# A minibinder for a Variovorax 2'-5' RNA ligase

The target was the 2'-5' RNA ligase from Variovorax: MNSQHALKGTVVEAQRLHVTLFDLGNHDLVPADKVAQASTAAAAVSVPALDVVFEKSMSYAKGALVLCADDEANVAALRAFRQRLGEALADVGLKPSRTFTPHMTIAYARRKLEKHALEAPARWAAHSLVLIDSHVGEGVHEVLGRWPAEVAA

The starting minibinder had this sequence: MRRRLIALEIPPEASAERLPGNRLRVFVPMENGAWVVAEQREDGTVAIYIDDGKTRTYIDIYR

Computed backbone of the complex, before any changes:
Amino acid sequence: MNSQHALKGTVVEAQRLHVTLFDLGNHDLVPADKVAQASTAAAAVSVPALDVVFEKSMSYAKGALVLCADDEANVAALRAFRQRLGEALADVGLKPSRTFTPHMTIAYARRKLEKHALEAPARWAAHSLVLIDSHVGEGVHEVLGRWPAEVAA
Amino acid sequence: MRRRLIALEIPPEASAERLPGNRLRVFVPMENGAWVVAEQREDGTVAIYIDDGKTRTYIDIYR
């Protein structure tokens, strides 16, 4: 057995796929005041239909296999929206990171994938934000809020 | 330990299948109507490929 092939990888379930805009920190319990601050900021921005366009795939550190973008034209609208959200987060007293590398992790594996151009971009329209409480080590994501608010039928 | 994220949701067209041996295959839509697929293989490794409905084209070193 090849030792590199004996190392297990995992694939991210569809419901846990996401494009992180901000990582707001770690906690043992979800702090209600910080959830309220993040919720206020999320509600204060207008979420456009954001065209997510990832034309590359590669490995990141720690074995993350990602879809990502090198072409700034593909992520300009996303970066502009992320900046507006960051300002809203700062306005409510949170400290959003300035660094943003647009990507979506689809798997974890120990092998390294060199950056690859996809034949066509992975592409979709995103219409909403979610606030996620991620249980590290358990593979569980809990959605704490969604914006714009759910449209009642 | 919990980590808070603000994120964009994935489109509803993204999906997953469970395979024999409780392995996963996830599908992400591409502009041309194909799918980028990540799949855990029986040997535990992960493959990434494009599936256009007829042919699978593998992206990385799969050995």

Every structure and binding outcome described here was predicted by computation, and none was measured.

## The flanks of the interface

The first candidate carried A16->H, in the binder's second strand, where the alanine only grazed target A14. With this mutation, the binder was predicted to form a stronger interaction with the target than the starting design did. The histidine lay against target E13 and A14 and made hydrogen bonds to Q15 and the backbone of A14, so it probably reached polar groups that a methyl could not use. This became the best design so far.

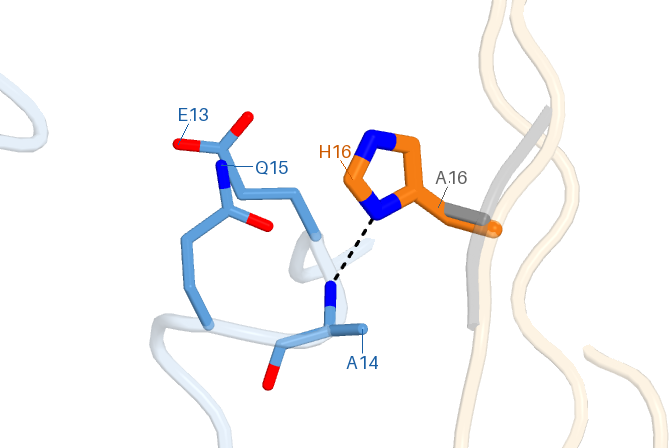
A16->H beside target E13, A14 and Q15, with the old side chain in gray, the new one in orange and target residues in blue. Throughout, dashed lines are the polar contacts of just the one model drawn; a bond that most other predictions lack is treated as absent in the text.

Y62->W enlarged a residue near the binder's C-terminus that just brushed target R111. Afterward, the binder was expected to hold the target about as tightly as the best design so far. The tryptophan only skimmed target R111 and K112, apparently burying little of its added surface. Tyrosine was retained.

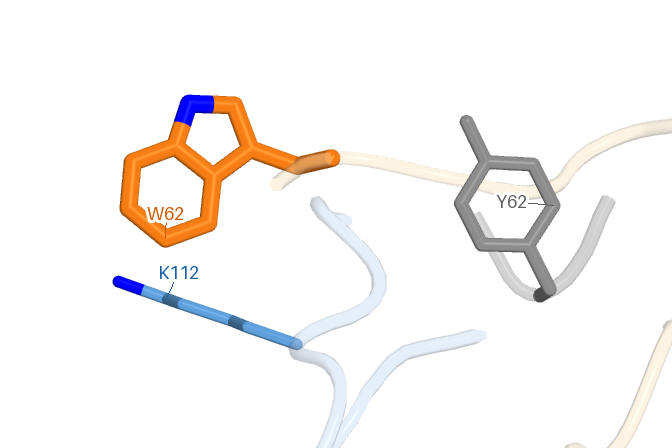
Y62->W near target K112, with the old binder laid onto the new pose.

## The first strand and the face of the sheet

L8->V shortened a first-strand residue that paired its backbone with target V19 and touched V19, L21, L50 and A126. Built from the best design so far, the variant was modelled as neither a stronger nor a weaker binder. Valine lost target L50 but preserved the pairing and the other hydrophobic contacts, which seemed to suffice. It was not adopted.

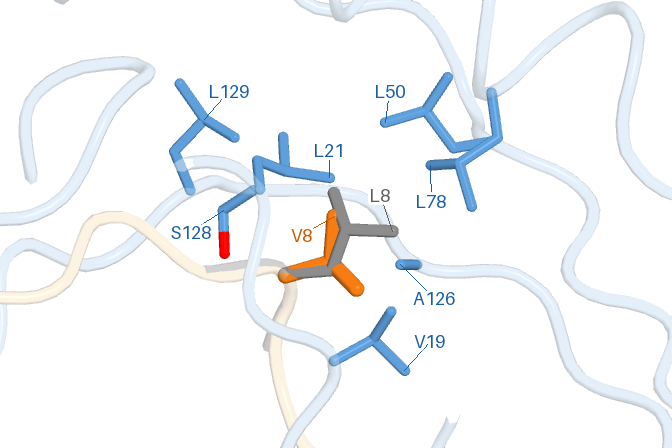
L8->V among target V19, L21, L50 and A126.

In L24->I/I50->S, the original leucine rested on target V11 and E13, while the original isoleucine hardly reached target L118 and E119. Carrying both mutations, the binder was unchanged in predicted binding relative to the best design so far. Binder I24 kept the same partners, as suits a conservative exchange. S50 gained a hydrogen bond to target E119 as binder N32 lost its own, perhaps an even trade. Neither mutation was kept.

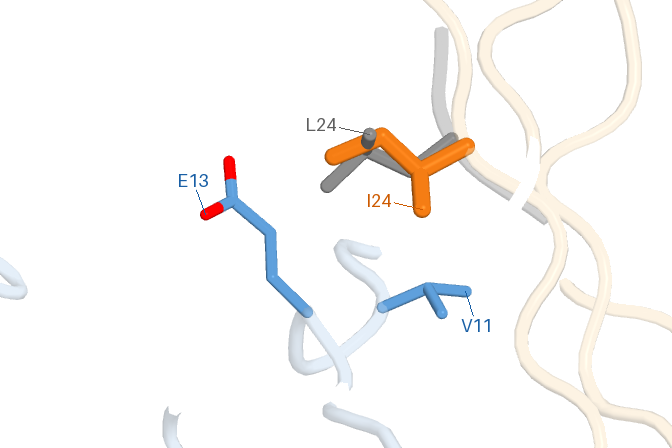
L24->I against target V11 and E13.

R3->L/M30->F altered the first and third strands. Binder R3 formed a salt bridge with target D23, paired its backbone with S134 and touched V136, while binder M30 lay on target A120 and P121. On this prediction, the pair would make binding far weaker than in the best design so far, and it was discarded. L3 kept the backbone pairing and added target G25 and N26, but lost the salt bridge. F30 spread onto target L118 and A122, while binder V28 and N32 lost target L67 and A120, respectively. Leaving D23 without its polar partner, or disturbing the sheet with a rigid ring, could have been responsible, but neither mutation was tried alone.

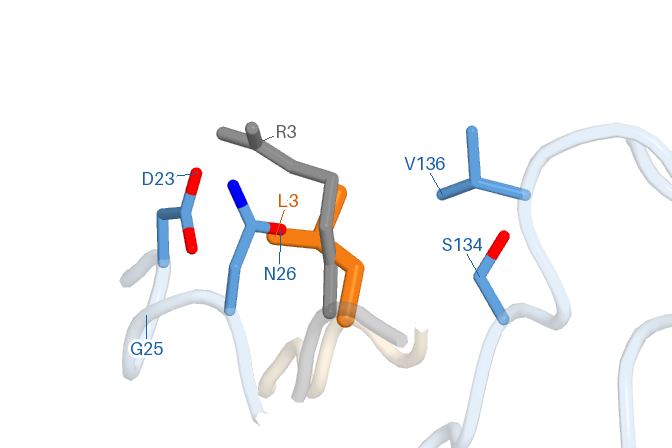
R3->L near target D23, G25, N26, S134 and V136.

P29->R replaced a third-strand proline whose backbone was hydrogen-bonded to that of target R123. The computed interaction matched that of the best design so far. Arginine made the same bond and found no side-chain partner, suggesting that this position worked through its main chain. Some contacts near the binder's N-terminus rearranged as well. Proline stayed.

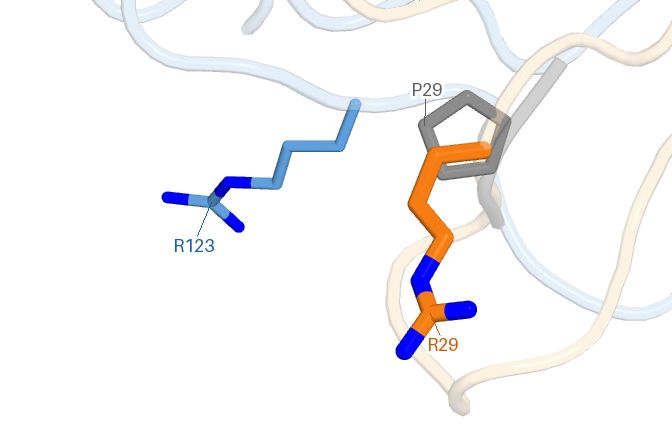
P29->R beside target R123.

## The sixth strand and the target's loop

D60->F exchanged an acidic residue, which touched only target L113, for an aromatic one. After this mutation, the binder was predicted to hold the target more tightly than the best design so far. The ring settled against target L65, A109, R111, K112 and L113. Although the target's loop is basic, arginine and lysine have long hydrocarbon stems, and together with the leucines and alanine these probably made a surface better suited to a ring than to a short carboxylate. F60 was carried forward with H16.

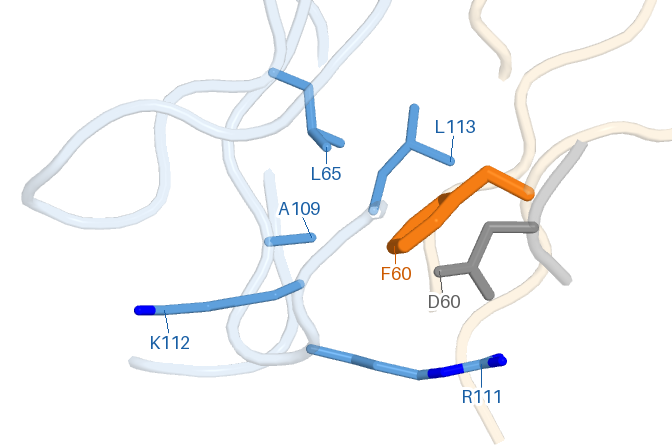
D60->F among target L65, A109, R111, K112 and L113.

## Along the first strand and its adjoining loop

E9->H/Y62->F changed two loop residues. In the model of the best design so far, binder E9 touched target H18 and I132 and paired its backbone with V130, while binder Y62 leaned on target R111. The variant built from that design was computed to be neither stronger nor weaker. H9 added a hydrogen bond to target T20, and F62 added contact with target R110. These gains may have been too exposed to matter, and both mutations were left out.

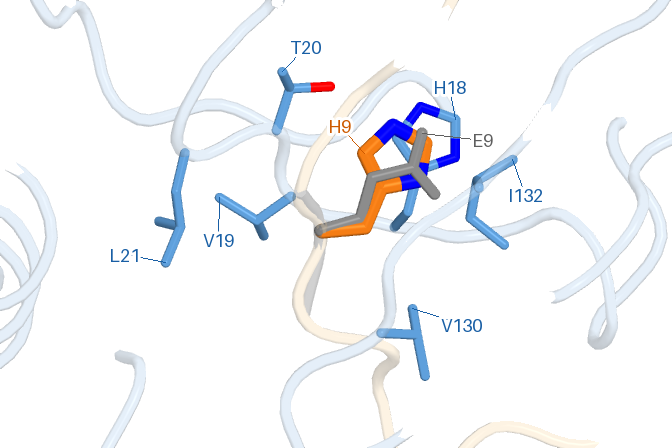
E9->H near target H18, T20, V130 and I132.

R4->P/I10->P placed prolines in the first strand and just beyond it. Binder R4 had paired its backbone with target H27, formed a salt bridge with D133 and hydrogen-bonded to H135. Binder I10 had paired with target V19 and touched L21, L50 and L129. Carrying the prolines, the binder was improved in predicted binding over the best design so far, and both were kept.

P4 made a backbone hydrogen bond with target L24 and nestled against L24 and P31, while P10 rested on target L17. The sites they left were held by binder R2 and L8, so the strand had shifted by two residues, into the register seen in the starting design. Proline restricts the backbone and lacks an amide hydrogen, which may have favored this alignment over the other. Neither mutation could be credited separately.

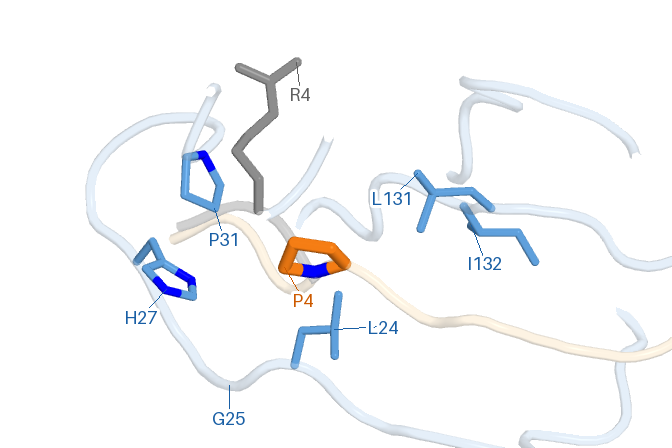
R4->P near target L24, G25, H27 and P31, with the old binder laid onto the new pose.

Before R2->A/Y62->F, binder R2 paired with target H27, touched L29, V30 and H135, and formed a salt bridge with D133. Binder Y62 lay against target R110 and R111. On this prediction, the mutations would leave binding no different from that of the best design so far. A2 lost target D133 and H135 but held the rest, and F62 kept the tyrosine's partners. The salt bridge and the hydroxyl thus appeared dispensable, though the pair was not adopted.

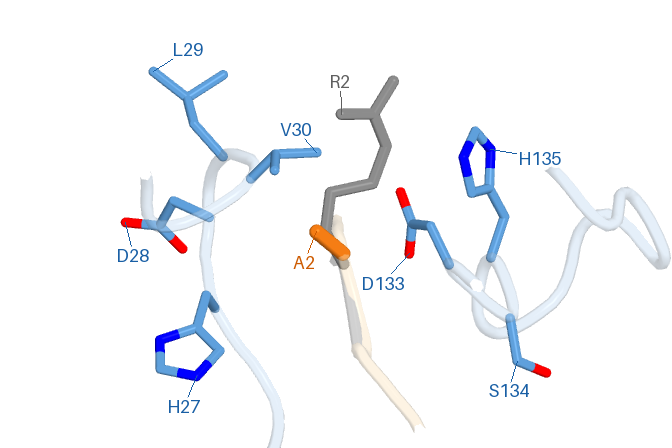
R2->A near target H27, L29, V30, D133 and H135.

R3->N/N32->H replaced the arginine that engaged target D23, S134 and V136, along with a loop asparagine resting on target A120. The binder formed a modelled interaction equal to that of the best design so far, which remained in place. N3 kept the backbone pairing and hydrogen-bonded to target D23 and the backbone of G25, while H32 scarcely met A120. A neutral polar partner for D23 could seemingly stand in for a charged one.

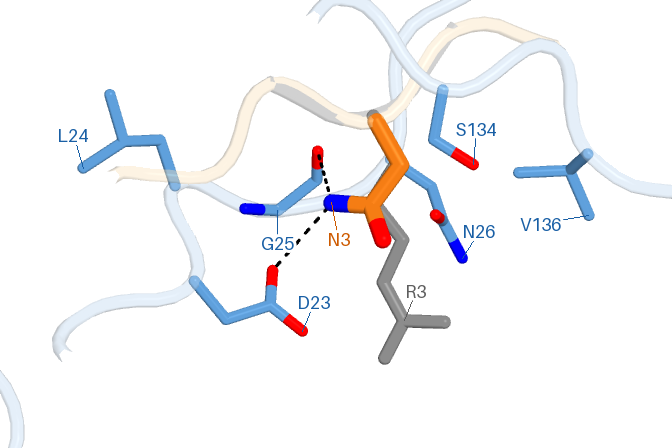
R3->N beside target D23, G25, S134 and V136.

L5->I changed a residue that touched target H18 and D23 and paired its backbone with I132. With isoleucine, the binder was expected to hold on about as tightly as the best design so far. The side chain moved its contact to target T20, and binder I6 no longer rested on target F22. The backbone pairing persisted, which may explain the tolerance. Leucine was retained.

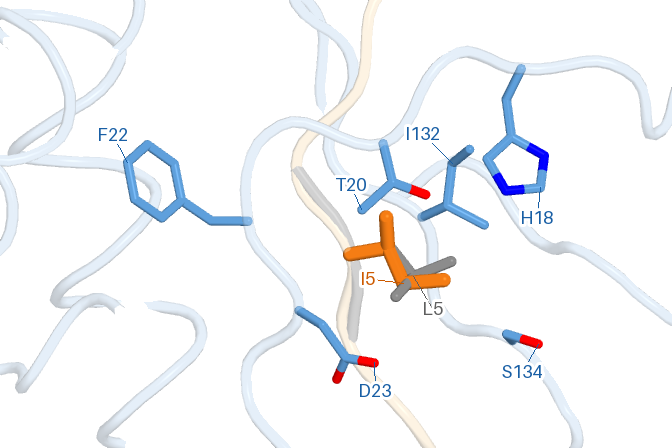
L5->I among target H18, T20, D23 and I132.

L5->M put an unbranched chain in place of the same leucine, between target H18 and D23. This variant of the best design so far was predicted to be neither the stronger nor the weaker binder, and it was set aside. Methionine touched target H18 and T20 and still paired with I132, again suggesting that side-chain shape mattered little on this rather polar surface.

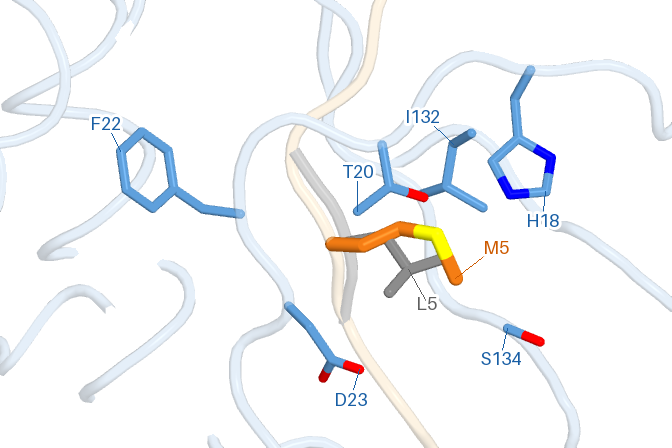
L5->M among target H18, T20, D23 and I132.

I6->Y/E9->F introduced two aromatic rings. Binder I6 made backbone bonds with target L21 and F22 and sat among F22, A38, L89 and L129. Binder E9 now hydrogen-bonded to target W124 and S128, touched V130 and formed a salt bridge with R146. Carrying the rings, the binder was impaired in computed binding relative to the best design so far, and both were dropped.

Y6 paired with target I132 and touched D23 and S134, roughly where binder L5 had been. F9 took over the site of binder L8, pairing with target V19 and contacting L21, L50, V52, L78, F81 and A126. The strand had apparently slipped by one residue, perhaps because tyrosine fitted the isoleucine's pocket poorly or because phenylalanine was drawn into the hydrophobic site nearby.

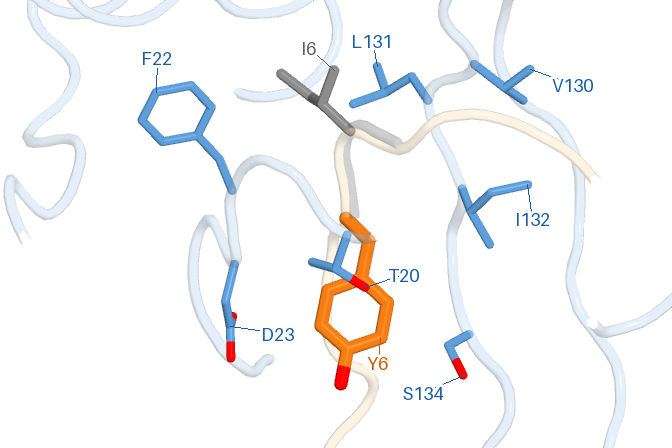
I6->Y near target F22, D23, I132 and S134.

## The outer strands and the middle of the sheet

F60->Y added a hydroxyl to the ring lying against target L65, A109, R111, K112 and L113. On this prediction, it would make binding no different from that of the best design so far. Tyrosine lost target K112 and hydrogen-bonded to the backbone of R111, while binder I61 lost its bond to that residue. The ring itself probably supplied most of the benefit here, and phenylalanine stayed.

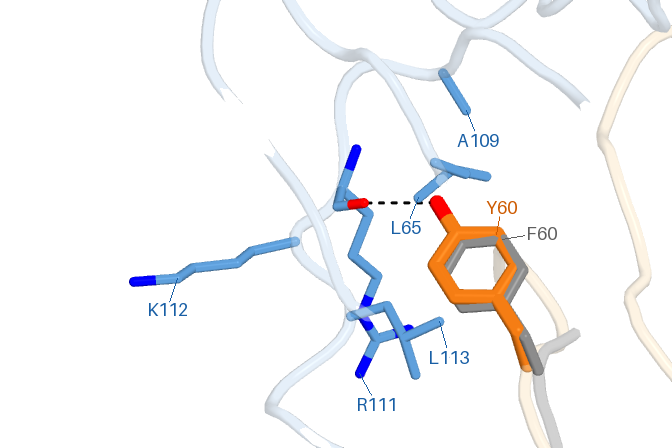
F60->Y among target L65, A109, R111, K112 and L113.

R3->K/V28->I changed the arginine that met target D23, S134 and V136, and a third-strand valine seated on target L67 and M104. The predicted interaction matched that of the best design so far. K3 preserved the salt bridge and added target G25, while I28 also reached target I106. Both seemed to do much the same work as their predecessors, and neither was carried forward.

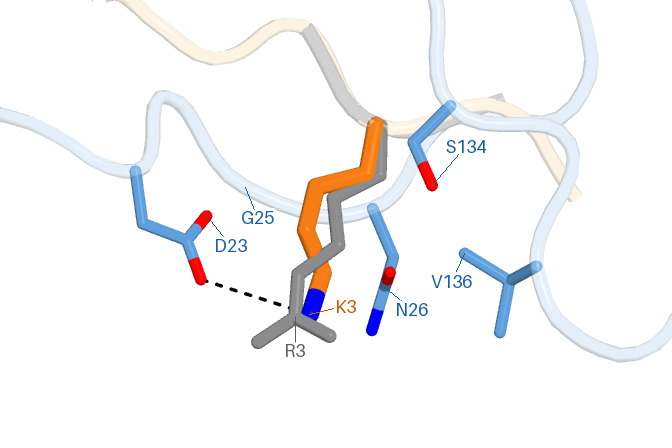
R3->K beside target D23, G25, S134 and V136.

## The interface as a whole

The best design overall carried R4->P/I10->P/A16->H/D60->F and was predicted to bind far more strongly than the starting design.

Its sequence was: MRRPLIALEPPPEASHERLPGNRLRVFVPMENGAWVVAEQREDGTVAIYIDDGKTRTYIFIYR

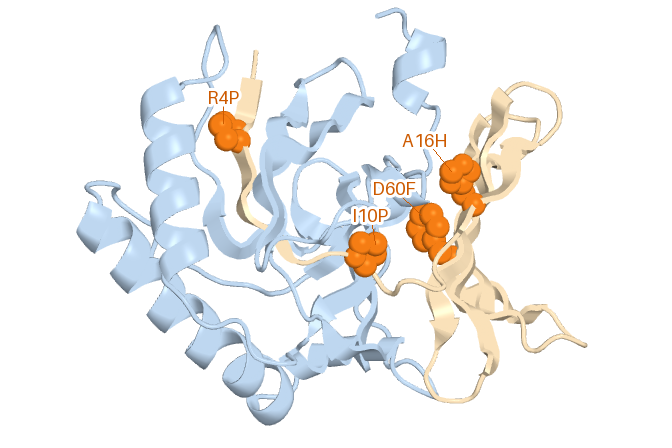
The whole final complex, with the target in pale blue, the binder in pale orange and the side chains that differ from the start as orange spheres.

The predictions favor a binder whose first strand pairs with the target's backbone on both sides, along V19 to H27 and V130 to S134. That strand is best served by aliphatic residues facing the hydrophobic pockets: isoleucine at binder position 6, and leucine or valine at 8. Prolines at 4 and 10 are favored as a pair, possibly for setting the register. Position 3 accepts arginine, lysine or asparagine opposite target D23, and position 5 accepts leucine, isoleucine or methionine.

Across the sheet, the models favor histidine at binder position 16, reaching target E13 to Q15, and phenylalanine or tyrosine at 60, against target L65 and the loop from A109 to L113. Modest aliphatic side chains suit binder positions 24 and 28, while 2, 29, 32, 50 and 62 tolerated the substitutions tried.

The predictions argue against combining leucine at binder position 3 with phenylalanine at 30, and against aromatic rings at both 6 and 9. In each case new hydrophobic contacts appeared, yet established ones were lost and computed binding fell.